Q: The target is a core-binding (CB) domain-containing protein from Streptomyces rapamycinicus: MGPGLALSVFVTALSEKWPVLERHERAAEWLQIGLDLGRAPRTIDAYARGLSEFLLACERDGIDPEGANRSHVASFVGELRTQLPLPVR

The starting design is an antibody Fv: VH: EVKLVESGGGLVQPGGSLKLSCATSGFTFSKAILYWVRQNSEKRLEWVAFINNKASFIFYADIVKGRFTISRDNAKNTLYLQMSRLKSEDTAMYYCTRQEVRITDEDVQIVGFSDWGQGTLVTVSA VL: DIQMTQTTSSLSASLGDRVTISCRASQDISKYLNWYQQKPDGTVKLLIFYTSDLYSGVPSRFSGSGSGTDYSLTISNLEQEDIATYFCQQYYGDTWTFGGGTKLEIL

Backbone model:
């Protein structure tokens, strides 16, 4: 099932900063993981940055990220989140 | 100055069709996220349709799905709503809206329906 | 769909008063809530987005708060121009829905 309205708007908006998100059909699915875990706009922004860096690395190295299992994507994004400052609000 | 001007409303019989237009100025249309929102005679607001900047995401409220088509013409800076098989419950003031997105180094903010037109009235009556 | 309920459909207040308008969601919407003002002439303007963020050009006497399912708009020091109907709107779900509106009249 494709993304709903809210998620599609977030993907559209975040793709202004990170165009790679629009080049991968499953970016919305992977971004949903961050929405479920985070919930604050600044937390989602940091999660989207990490996902984008992962996808750009995949493109550079010729790796198909849609073949990666869910635990690989979650581990990469989780690692980036633990490096971010705790939200103050 | 952001401007959104709807047109194409009118009186139509059930089962009929209308095409609404929304002429825009004052912002970069090709980057805009756009919506149709309607307000019925009881003053209730309903989201109707959504189209993103590249038309890669398009969504409809369940009650209009299959009958309404949203589209955009970036060359003319114009948003459209093709309405077909109209019903009495489609009677409403139809608004064209733009969603502002704010992008900073620190975050991305979804601002909501930041700009609204004045509306165009659609009346579906036997 | 997520239902948004504004229990108070109409309220009256005096110039200079402080009023609070309530909005309740049928489920947790994680602060993805906006407030709009519709003037009697039909003009609609965004006031507040993401529960509490004031839109550009909106007077600071408007404020928003809430979390989970319960949200409110507060208008301090009411002015004549605040005569309007106020709508909340969620943008958490797969569809976006509005409250039924609260009409503010100033005595």
């Amino acid at each position: 099932m494709g993304p709903g309205l809210a998620l599609s708007v977030f993907v559209t908006a975040l793709s202004e900063k990170w165009p790679v998100l629009e080049r991968h059909e499953r970016a919305a699915e992977w971004l949903q993981i961050g929405l479920d875990l985070g919930r604050a706009p600044r937390t989602i922004d940091a999660y989207a940055r990490g996902l984008s860096e992962f996808l750009l690395a995949c493109e550079r190295d010729g790796i198909d990220p849609e073949g990666a299992n869910r635990s690989h994507v979650a581990s990469f994004v989780g690692e980036l989140r633990t490096q971010l400052p705790l939200p103050v609000r | 100055e952001v401007k959104l001007v709807e047109s194409g409303g009118g009186l139509v019989q059930p089962g009929g069709s209308l095409k609404l237009s929304c002429a825009t100025s004052g912002f970069t249309f090709s980057k805009a996220i756009l919506y149709w929102v309607r307000q019925n005679s009881e003053k209730r607001l309903e989201w109707v349709a959504f189209i993103n900047n590249k038309a890669s995401f398009i969504f409809y409220a369940d009650i209009v799905k299959g009958r309404f088509t949203i589209s955009r013409d970036n060359a003319k800076n114009t948003l459209y709503l093709q309405m077909s098989r109209l019903k009495s419950e489609d009677t409403a003031m139809y608004y064209c809206t733009r969603q502002e997105v704010r992008i900073t180094d620190e975050d991305v903010q979804i601002v909501g329906f930041s700009d609204w037109g004045q509306g165009t009235l659609v009346t579906v009556s036997a | 769909d997520i239902q948004m309920t504004q229990t108070t459909s109409s309220l009256s207040a005096s110039l200079g008063d402080r009023v609070t308008i309530s909005c309740r969601a049928s489920q947790d919407i994680s602060k993805y809530l906006n407030w709009y003002q519709q003037k009697p002439d039909g003009t609609v303007k965004l006031l507040i987005f993401y529960t509490s963020d004031l839109y550009s050009g909106v007077p600071s006497r408007f404020s928003g708060s809430g979390s989970g399912t319960d949200y409110s708009l507060t208008i301090s020091n009411l002015e004549q121009e605040d005569i309007a109907t106020y709508f909340c709107q969620q943008y958490y779900g797969d569809t976006w829905t509005f409250g039924g509106g609260t009409k503010l009249e100033i005595l």

How does it sit?

A: Its heavy-chain loops lie along the target's helical stretch from Leu5 to Lys17, while the light chain meets the start of that stretch and the region around Arg39 and Pro41. All structures and binding outcomes here come from computation rather than experiment. H: and L: mark the antibody's heavy and light chains, each numbered sequentially, and unprefixed residues are the target's. Each design is made from, and compared with, the best so far, called the template.

Q: What does H: isoleucine 103 to valine do?

A: H:Ile103, in CDR-H3, rests against Glu16 and Lys17. The design ranks about the same, so the template stays. Valine keeps only the Lys17 contact, suggesting that the extra reach to Glu16 matters little.

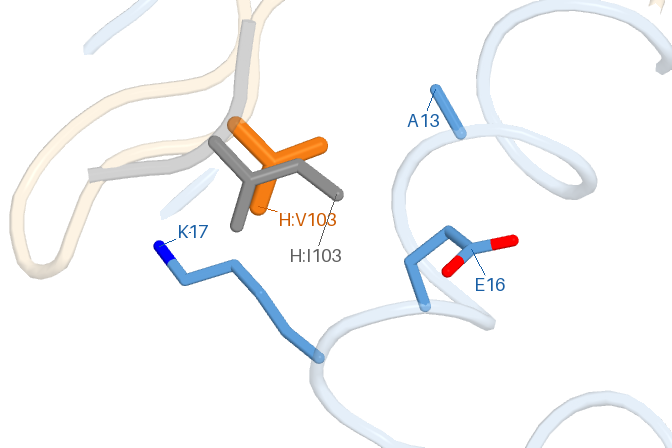
H: isoleucine 103 to valine, with the old side chain gray, the new one orange, and target Ala13, Glu16 and Lys17 blue. These views use one predicted model apiece and draw its polar contacts as dashes; the text counts only contacts that most of the models share.

Q: How about H: tyrosine 35 to tryptophan, H: phenylalanine 50 to histidine and H: asparagine 53 to arginine together?

A: H:Phe50 presses on Leu5 and Val9, which H:Tyr35 only grazes, and H:Asn53 brushes Thr12, Glu16 and Glu22. Predicted affinity falls sharply. No reliable pose emerges, and no single mutation can be blamed.

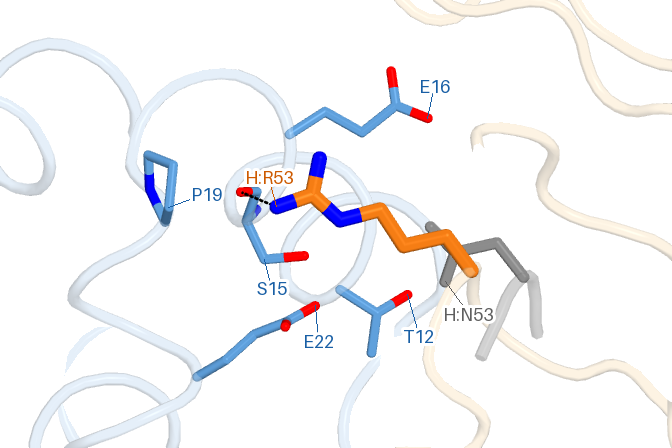
H: asparagine 53 to arginine, near target Thr12, Glu16 and Glu22.

Q: And L: tyrosine 32 to asparagine?

A: This CDR-L1 tyrosine lies against Phe10 and hydrogen-bonds to the Arg39 backbone. The design scores below the template. Its placement is uncertain, but asparagine is probably too short to do both jobs.

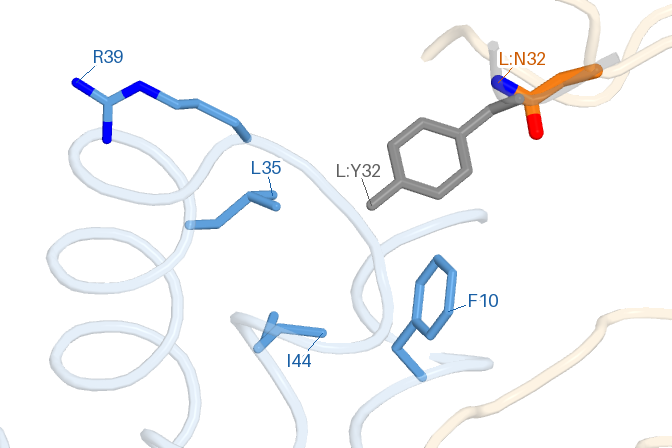
L: tyrosine 32 to asparagine, with target Phe10 and Arg39.

Q: What about H: isoleucine 110 to phenylalanine?

A: H:Ile110, in CDR-H3, fits against Val9 and Phe10. The design ranks worse. There is no dependable pose, though a rigid ring may be too bulky for this hydrophobic spot.

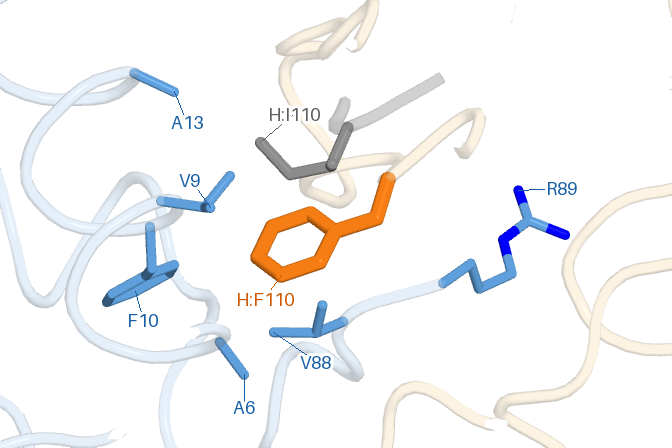
H: isoleucine 110 to phenylalanine, beside target Val9 and Phe10.

Q: What comes of L: aspartate 94 to isoleucine?

A: L:Asp94, in CDR-L3, contacts Gly4 and shares a backbone hydrogen bond with Leu5. Predicted affinity is lower. The new contacts are unclear, but a negative charge often suits the start of a helix, and isoleucine has none.

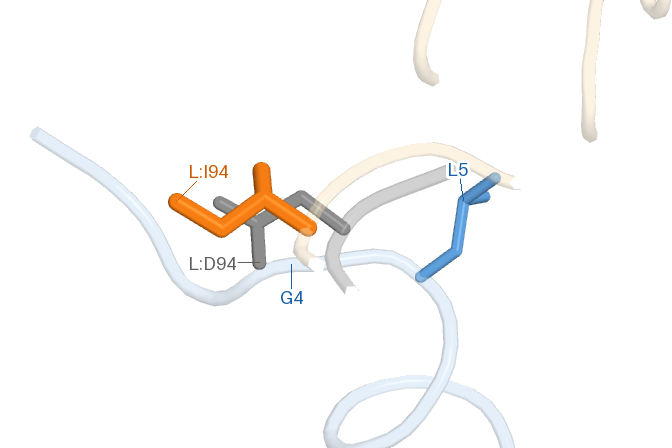
L: aspartate 94 to isoleucine, beside target Gly4 and Leu5.

Q: Suppose H: tyrosine 35 to aspartate, H: asparagine 53 to histidine and H: aspartate 107 to glutamate are combined?

A: All three make only glancing contacts: H:Tyr35 with Leu5 and Val9, H:Asn53 with Thr12, Glu16 and Glu22, and H:Asp107 with Lys17, Arg42 and Asp45. The design is far inferior by the score and cannot be placed with confidence. A charge beside hydrophobic Leu5 and Val9 could be costly, but its effect is not isolated.

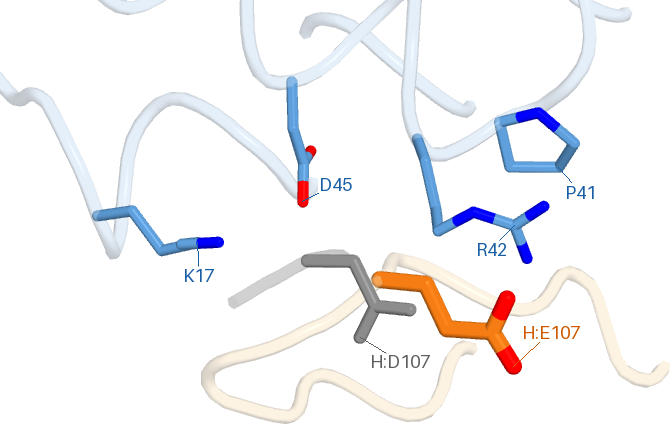
H: aspartate 107 to glutamate, near target Lys17, Arg42 and Asp45.

Q: What does H: phenylalanine 50 to tryptophan do?

A: This CDR-H2 ring covers Leu5 and Val9. The design ranks far worse. Its pose is unresolved; the larger ring plausibly crowds the helix.

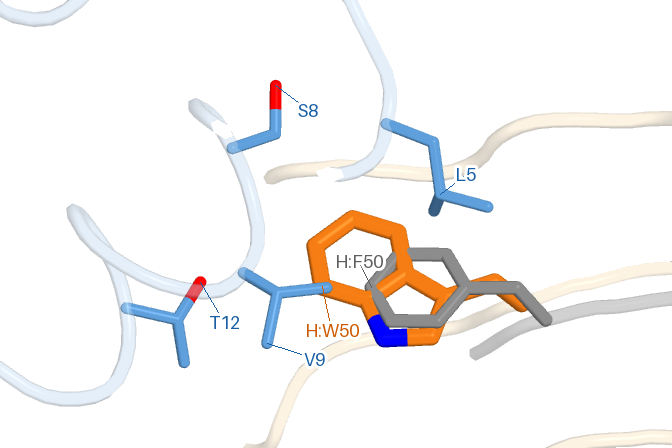
H: phenylalanine 50 to tryptophan, with target Leu5, Ser8 and Val9.

Q: And H: valine 101 to tyrosine?

A: H:Val101, in CDR-H3, touches Ala13. Predicted affinity rises, and this design becomes the template. Tyrosine keeps Ala13 and hydrogen-bonds to Glu16, although H:Val108 loses its own Ala13 contact. The gain probably comes from a hydroxyl that can reach the carboxylate.

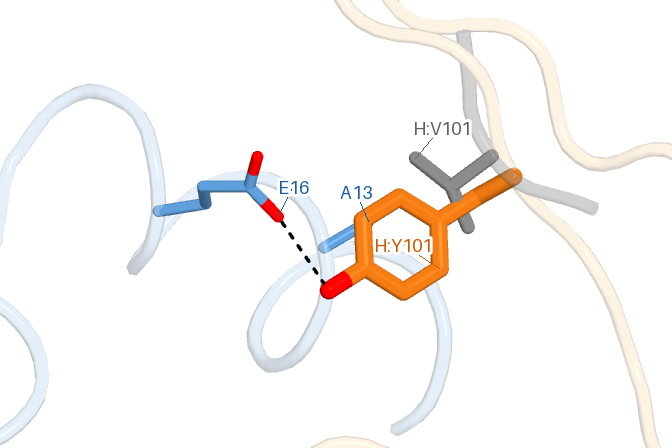
H: valine 101 to tyrosine, with target Ala13 and Glu16.

Q: How does H: phenylalanine 50 to arginine fare?

A: The phenylalanine still sits on Leu5 and Val9. The design scores far below the template. No trustworthy pose results, but burying a charge against these nonpolar residues is likely unfavorable.

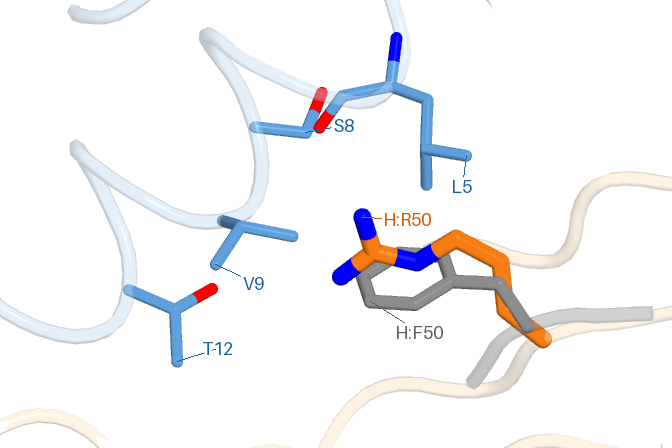
H: phenylalanine 50 to arginine, laid onto the template's pose beside target Leu5 and Val9.

Q: What about H: glutamine 99 to methionine?

A: H:Gln99, in CDR-H3, just reaches Val9. This design is inferior by the score. Methionine and H:Ile33 both settle against Val9, but L:Tyr32 leaves Phe10 and L:Tyr50 leaves Pro41, among other shifts. Closer local packing may come at the light chain's expense.

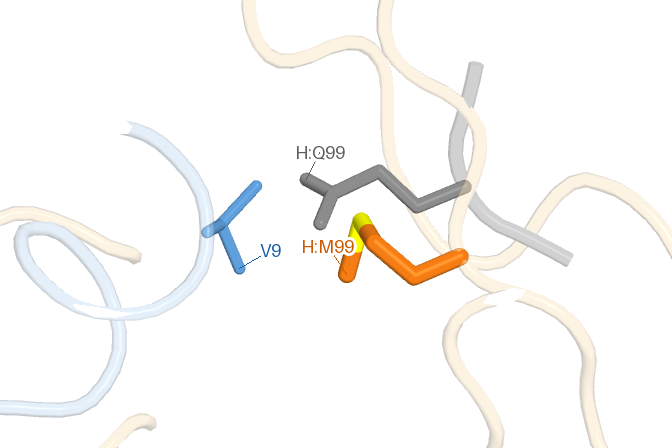
H: glutamine 99 to methionine, beside target Val9.

Q: And H: serine 56 to arginine?

A: H:Ser56, in CDR-H2, has no consistent target contact. The design ranks better and is the new template. Arginine hydrogen-bonds to the backbone of Glu25, while H:Phe59 trades Ser8 for Pro3. The long side chain seems to bridge a gap that serine cannot.

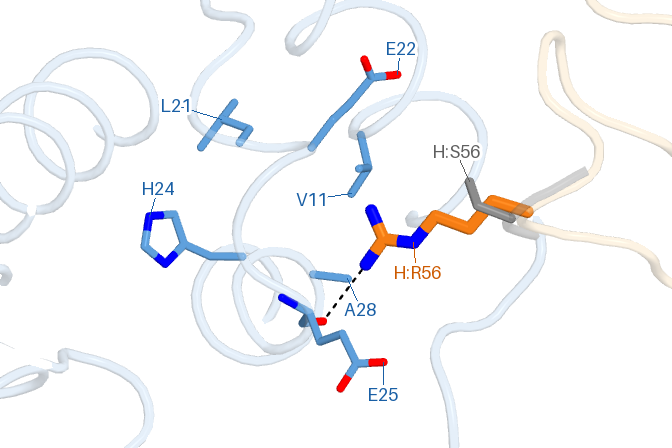
H: serine 56 to arginine, near target Glu22, His24 and Glu25.

Q: What happens with H: phenylalanine 50 to valine, H: phenylalanine 57 to arginine and L: tyrosine 50 to threonine?

A: In the template, H:Phe50 meets Leu5, Ser8 and Val9, H:Phe57 meets Pro3, Ser8 and Val11, and L:Tyr50 meets Pro41. Predicted affinity is much lower, with no settled pose. Removing three rings probably strips away packing, though their shares cannot be separated.

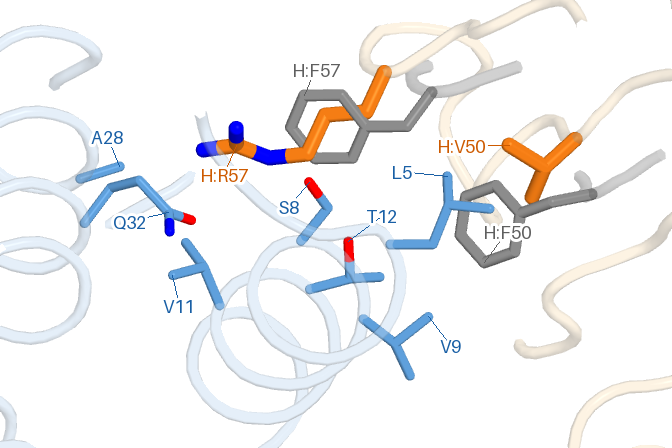
H: phenylalanine 57 to arginine and H: phenylalanine 50 to valine, with target Leu5, Ser8, Val9 and Val11.

Q: How about H: glutamate 106 to tryptophan?

A: H:Glu106, in CDR-H3, forms a salt bridge with Arg42. Predicted affinity falls. Tryptophan merely skims Lys17, Arg42 and Asp45, apparently too little to replace the charge pair.

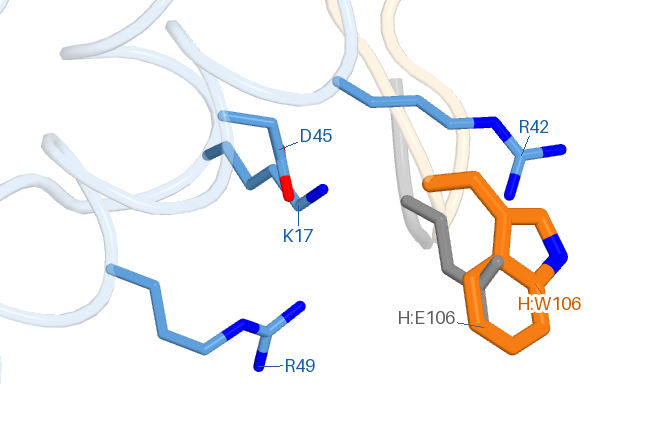
H: glutamate 106 to tryptophan, near target Lys17, Arg42 and Asp45.

Q: And that same mutation with H: aspartate 107 to glutamate and L: aspartate 94 to asparagine?

A: Besides the H:Glu106 salt bridge, this template has H:Asp107 against Pro41 and Arg42, and L:Asp94 lightly touching Gly4 and Leu5. The design ranks far worse. Both new heavy-chain residues make only faint contact, and L:Asn94 hydrogen-bonds to the Ser8 backbone. The pose shifts, taking H:Trp47 and H:Phe50 off Leu5 and H:Phe57 off Pro3, which may explain the combined loss.

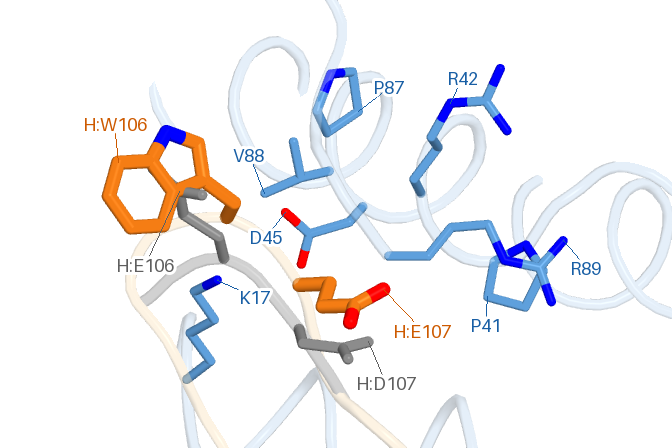
H: aspartate 107 to glutamate and H: glutamate 106 to tryptophan, with target Lys17, Pro41, Arg42 and Asp45.

Q: What does H: arginine 56 to isoleucine do?

A: The arginine bonds to the Glu25 backbone. The design is far inferior by the score. Isoleucine only brushes Glu22, and more distant contacts with Arg39 and Arg49 disappear too. This supports the idea that the position needs a long hydrogen-bond donor.

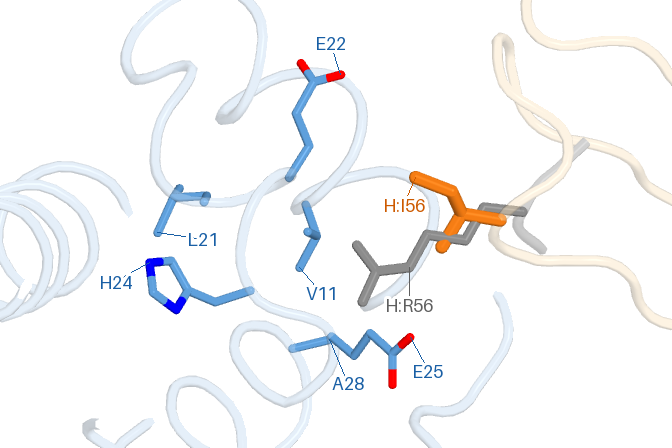
H: arginine 56 to isoleucine, near target Glu22 and Glu25.

Q: What about L: aspartate 94 to asparagine alone?

A: The aspartate is in slight contact with Gly4 and Leu5. Predicted affinity falls steeply. Asparagine hydrogen-bonds to Ser8 and to the backbones of Leu7 and Ser8, and L:Gly93 gains a backbone bond to Leu5. However, H:Trp47 and H:Phe59 lose Leu5, and H:Phe57 loses Pro3. The added bonds seem to displace more valuable packing, so this mutation could account for much of the loss in the earlier triple containing it.

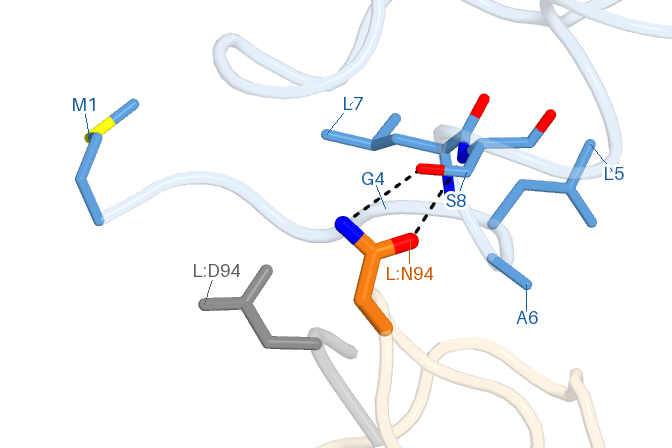
L: aspartate 94 to asparagine, with target Gly4, Leu5, Leu7 and Ser8.

Q: How do H: aspartate 107 to proline, L: serine 30 to asparagine and L: tryptophan 96 to tyrosine fare together?

A: H:Asp107 lies against Pro41 and Arg42, L:Ser30 in CDR-L1 grazes Arg39, and L:Trp96 in CDR-L3 covers Leu5, Ala6 and Val9. The design is superior by the score and becomes the template.

H:Pro107 adds contact with Asp45. L:Asn30 rests on Gly38 and hydrogen-bonds to the backbone from Leu37 to Arg39. L:Tyr96 keeps Leu5 and Ala6 but gives up Val9, while H:Tyr35 closes on Leu5. Proline may stiffen its loop and remove repulsion from Asp45, and asparagine's amide suits exposed backbone, but none can be credited alone.

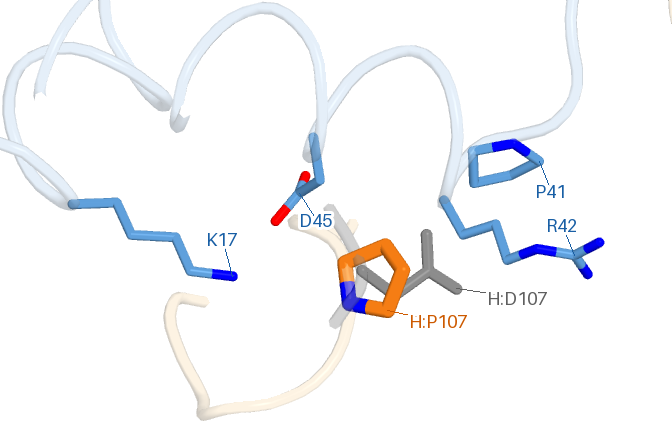
H: aspartate 107 to proline, with target Pro41, Arg42 and Asp45.

Q: And H: isoleucine 110 to threonine?

A: H:Ile110 still nestles against Val9 and Phe10. The design scores far below the template. Threonine touches both, but L:Asn30 loses its Arg39 bond and H:Phe59 loses Pro3. A smaller, polar side chain probably serves this hydrophobic patch poorly, even with the same neighbors.

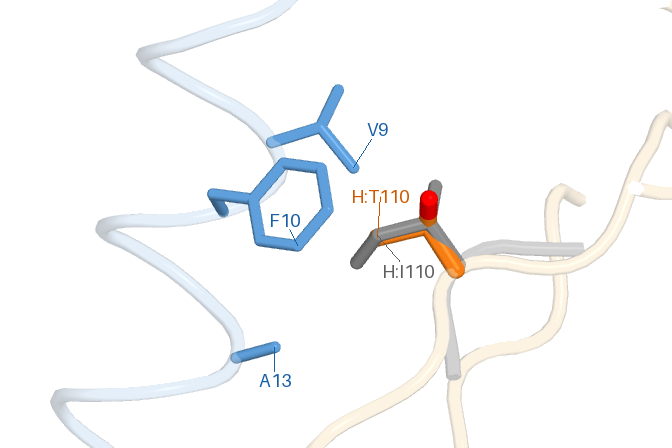
H: isoleucine 110 to threonine, beside target Val9, Phe10 and Ala13.

Q: Which design is best overall?

A: It carries H: valine 101 to tyrosine, H: serine 56 to arginine, H: aspartate 107 to proline, L: serine 30 to asparagine and L: tryptophan 96 to tyrosine. Its predicted affinity is far higher than the starting design's, and its interface is modelled with confidence.

Its sequence is: VH: EVKLVESGGGLVQPGGSLKLSCATSGFTFSKAILYWVRQNSEKRLEWVAFINNKARFIFYADIVKGRFTISRDNAKNTLYLQMSRLKSEDTAMYYCTRQEYRITDEPVQIVGFSDWGQGTLVTVSA VL: DIQMTQTTSSLSASLGDRVTISCRASQDINKYLNWYQQKPDGTVKLLIFYTSDLYSGVPSRFSGSGSGTDYSLTISNLEQEDIATYFCQQYYGDTYTFGGGTKLEIL

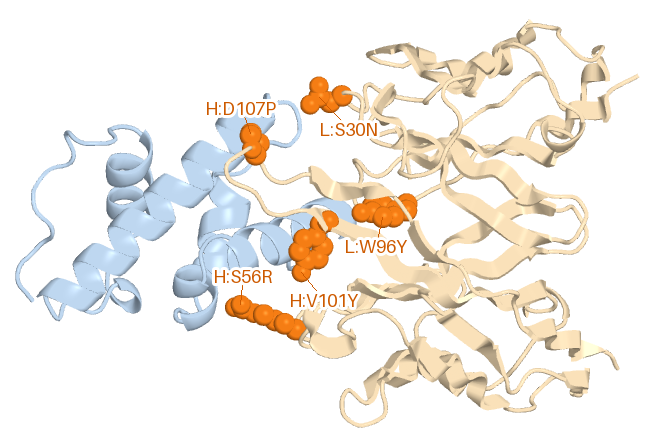
The whole final complex, with the target pale blue, the binder pale orange and side chains that differ from the start as orange spheres.

Q: What does this target want from a binder?

A: The predictions favor closely fitted hydrophobic side chains over Leu5, Val9 and Phe10. H:Phe50, H:Ile110 and L:Tyr32 each outrank every replacement tried, and H:Tyr35, H:Trp47, H:Phe59 and L:Tyr96 complete an aromatic cluster around Leu5.

Around that core, they favor hydrogen-bond donors with enough reach: H:Tyr101 for Glu16 and H:Arg56 for the Glu25 backbone. H:Pro107, L:Asn30 and L:Tyr96 are favored as a set, and the acidic L:Asp94 and H:Glu106 are best kept.

They argue against extra bulk or charge at H:Phe50, a ring or a polar group at H:Ile110, and new contacts gained at the cost of existing packing on Leu5 or Phe10.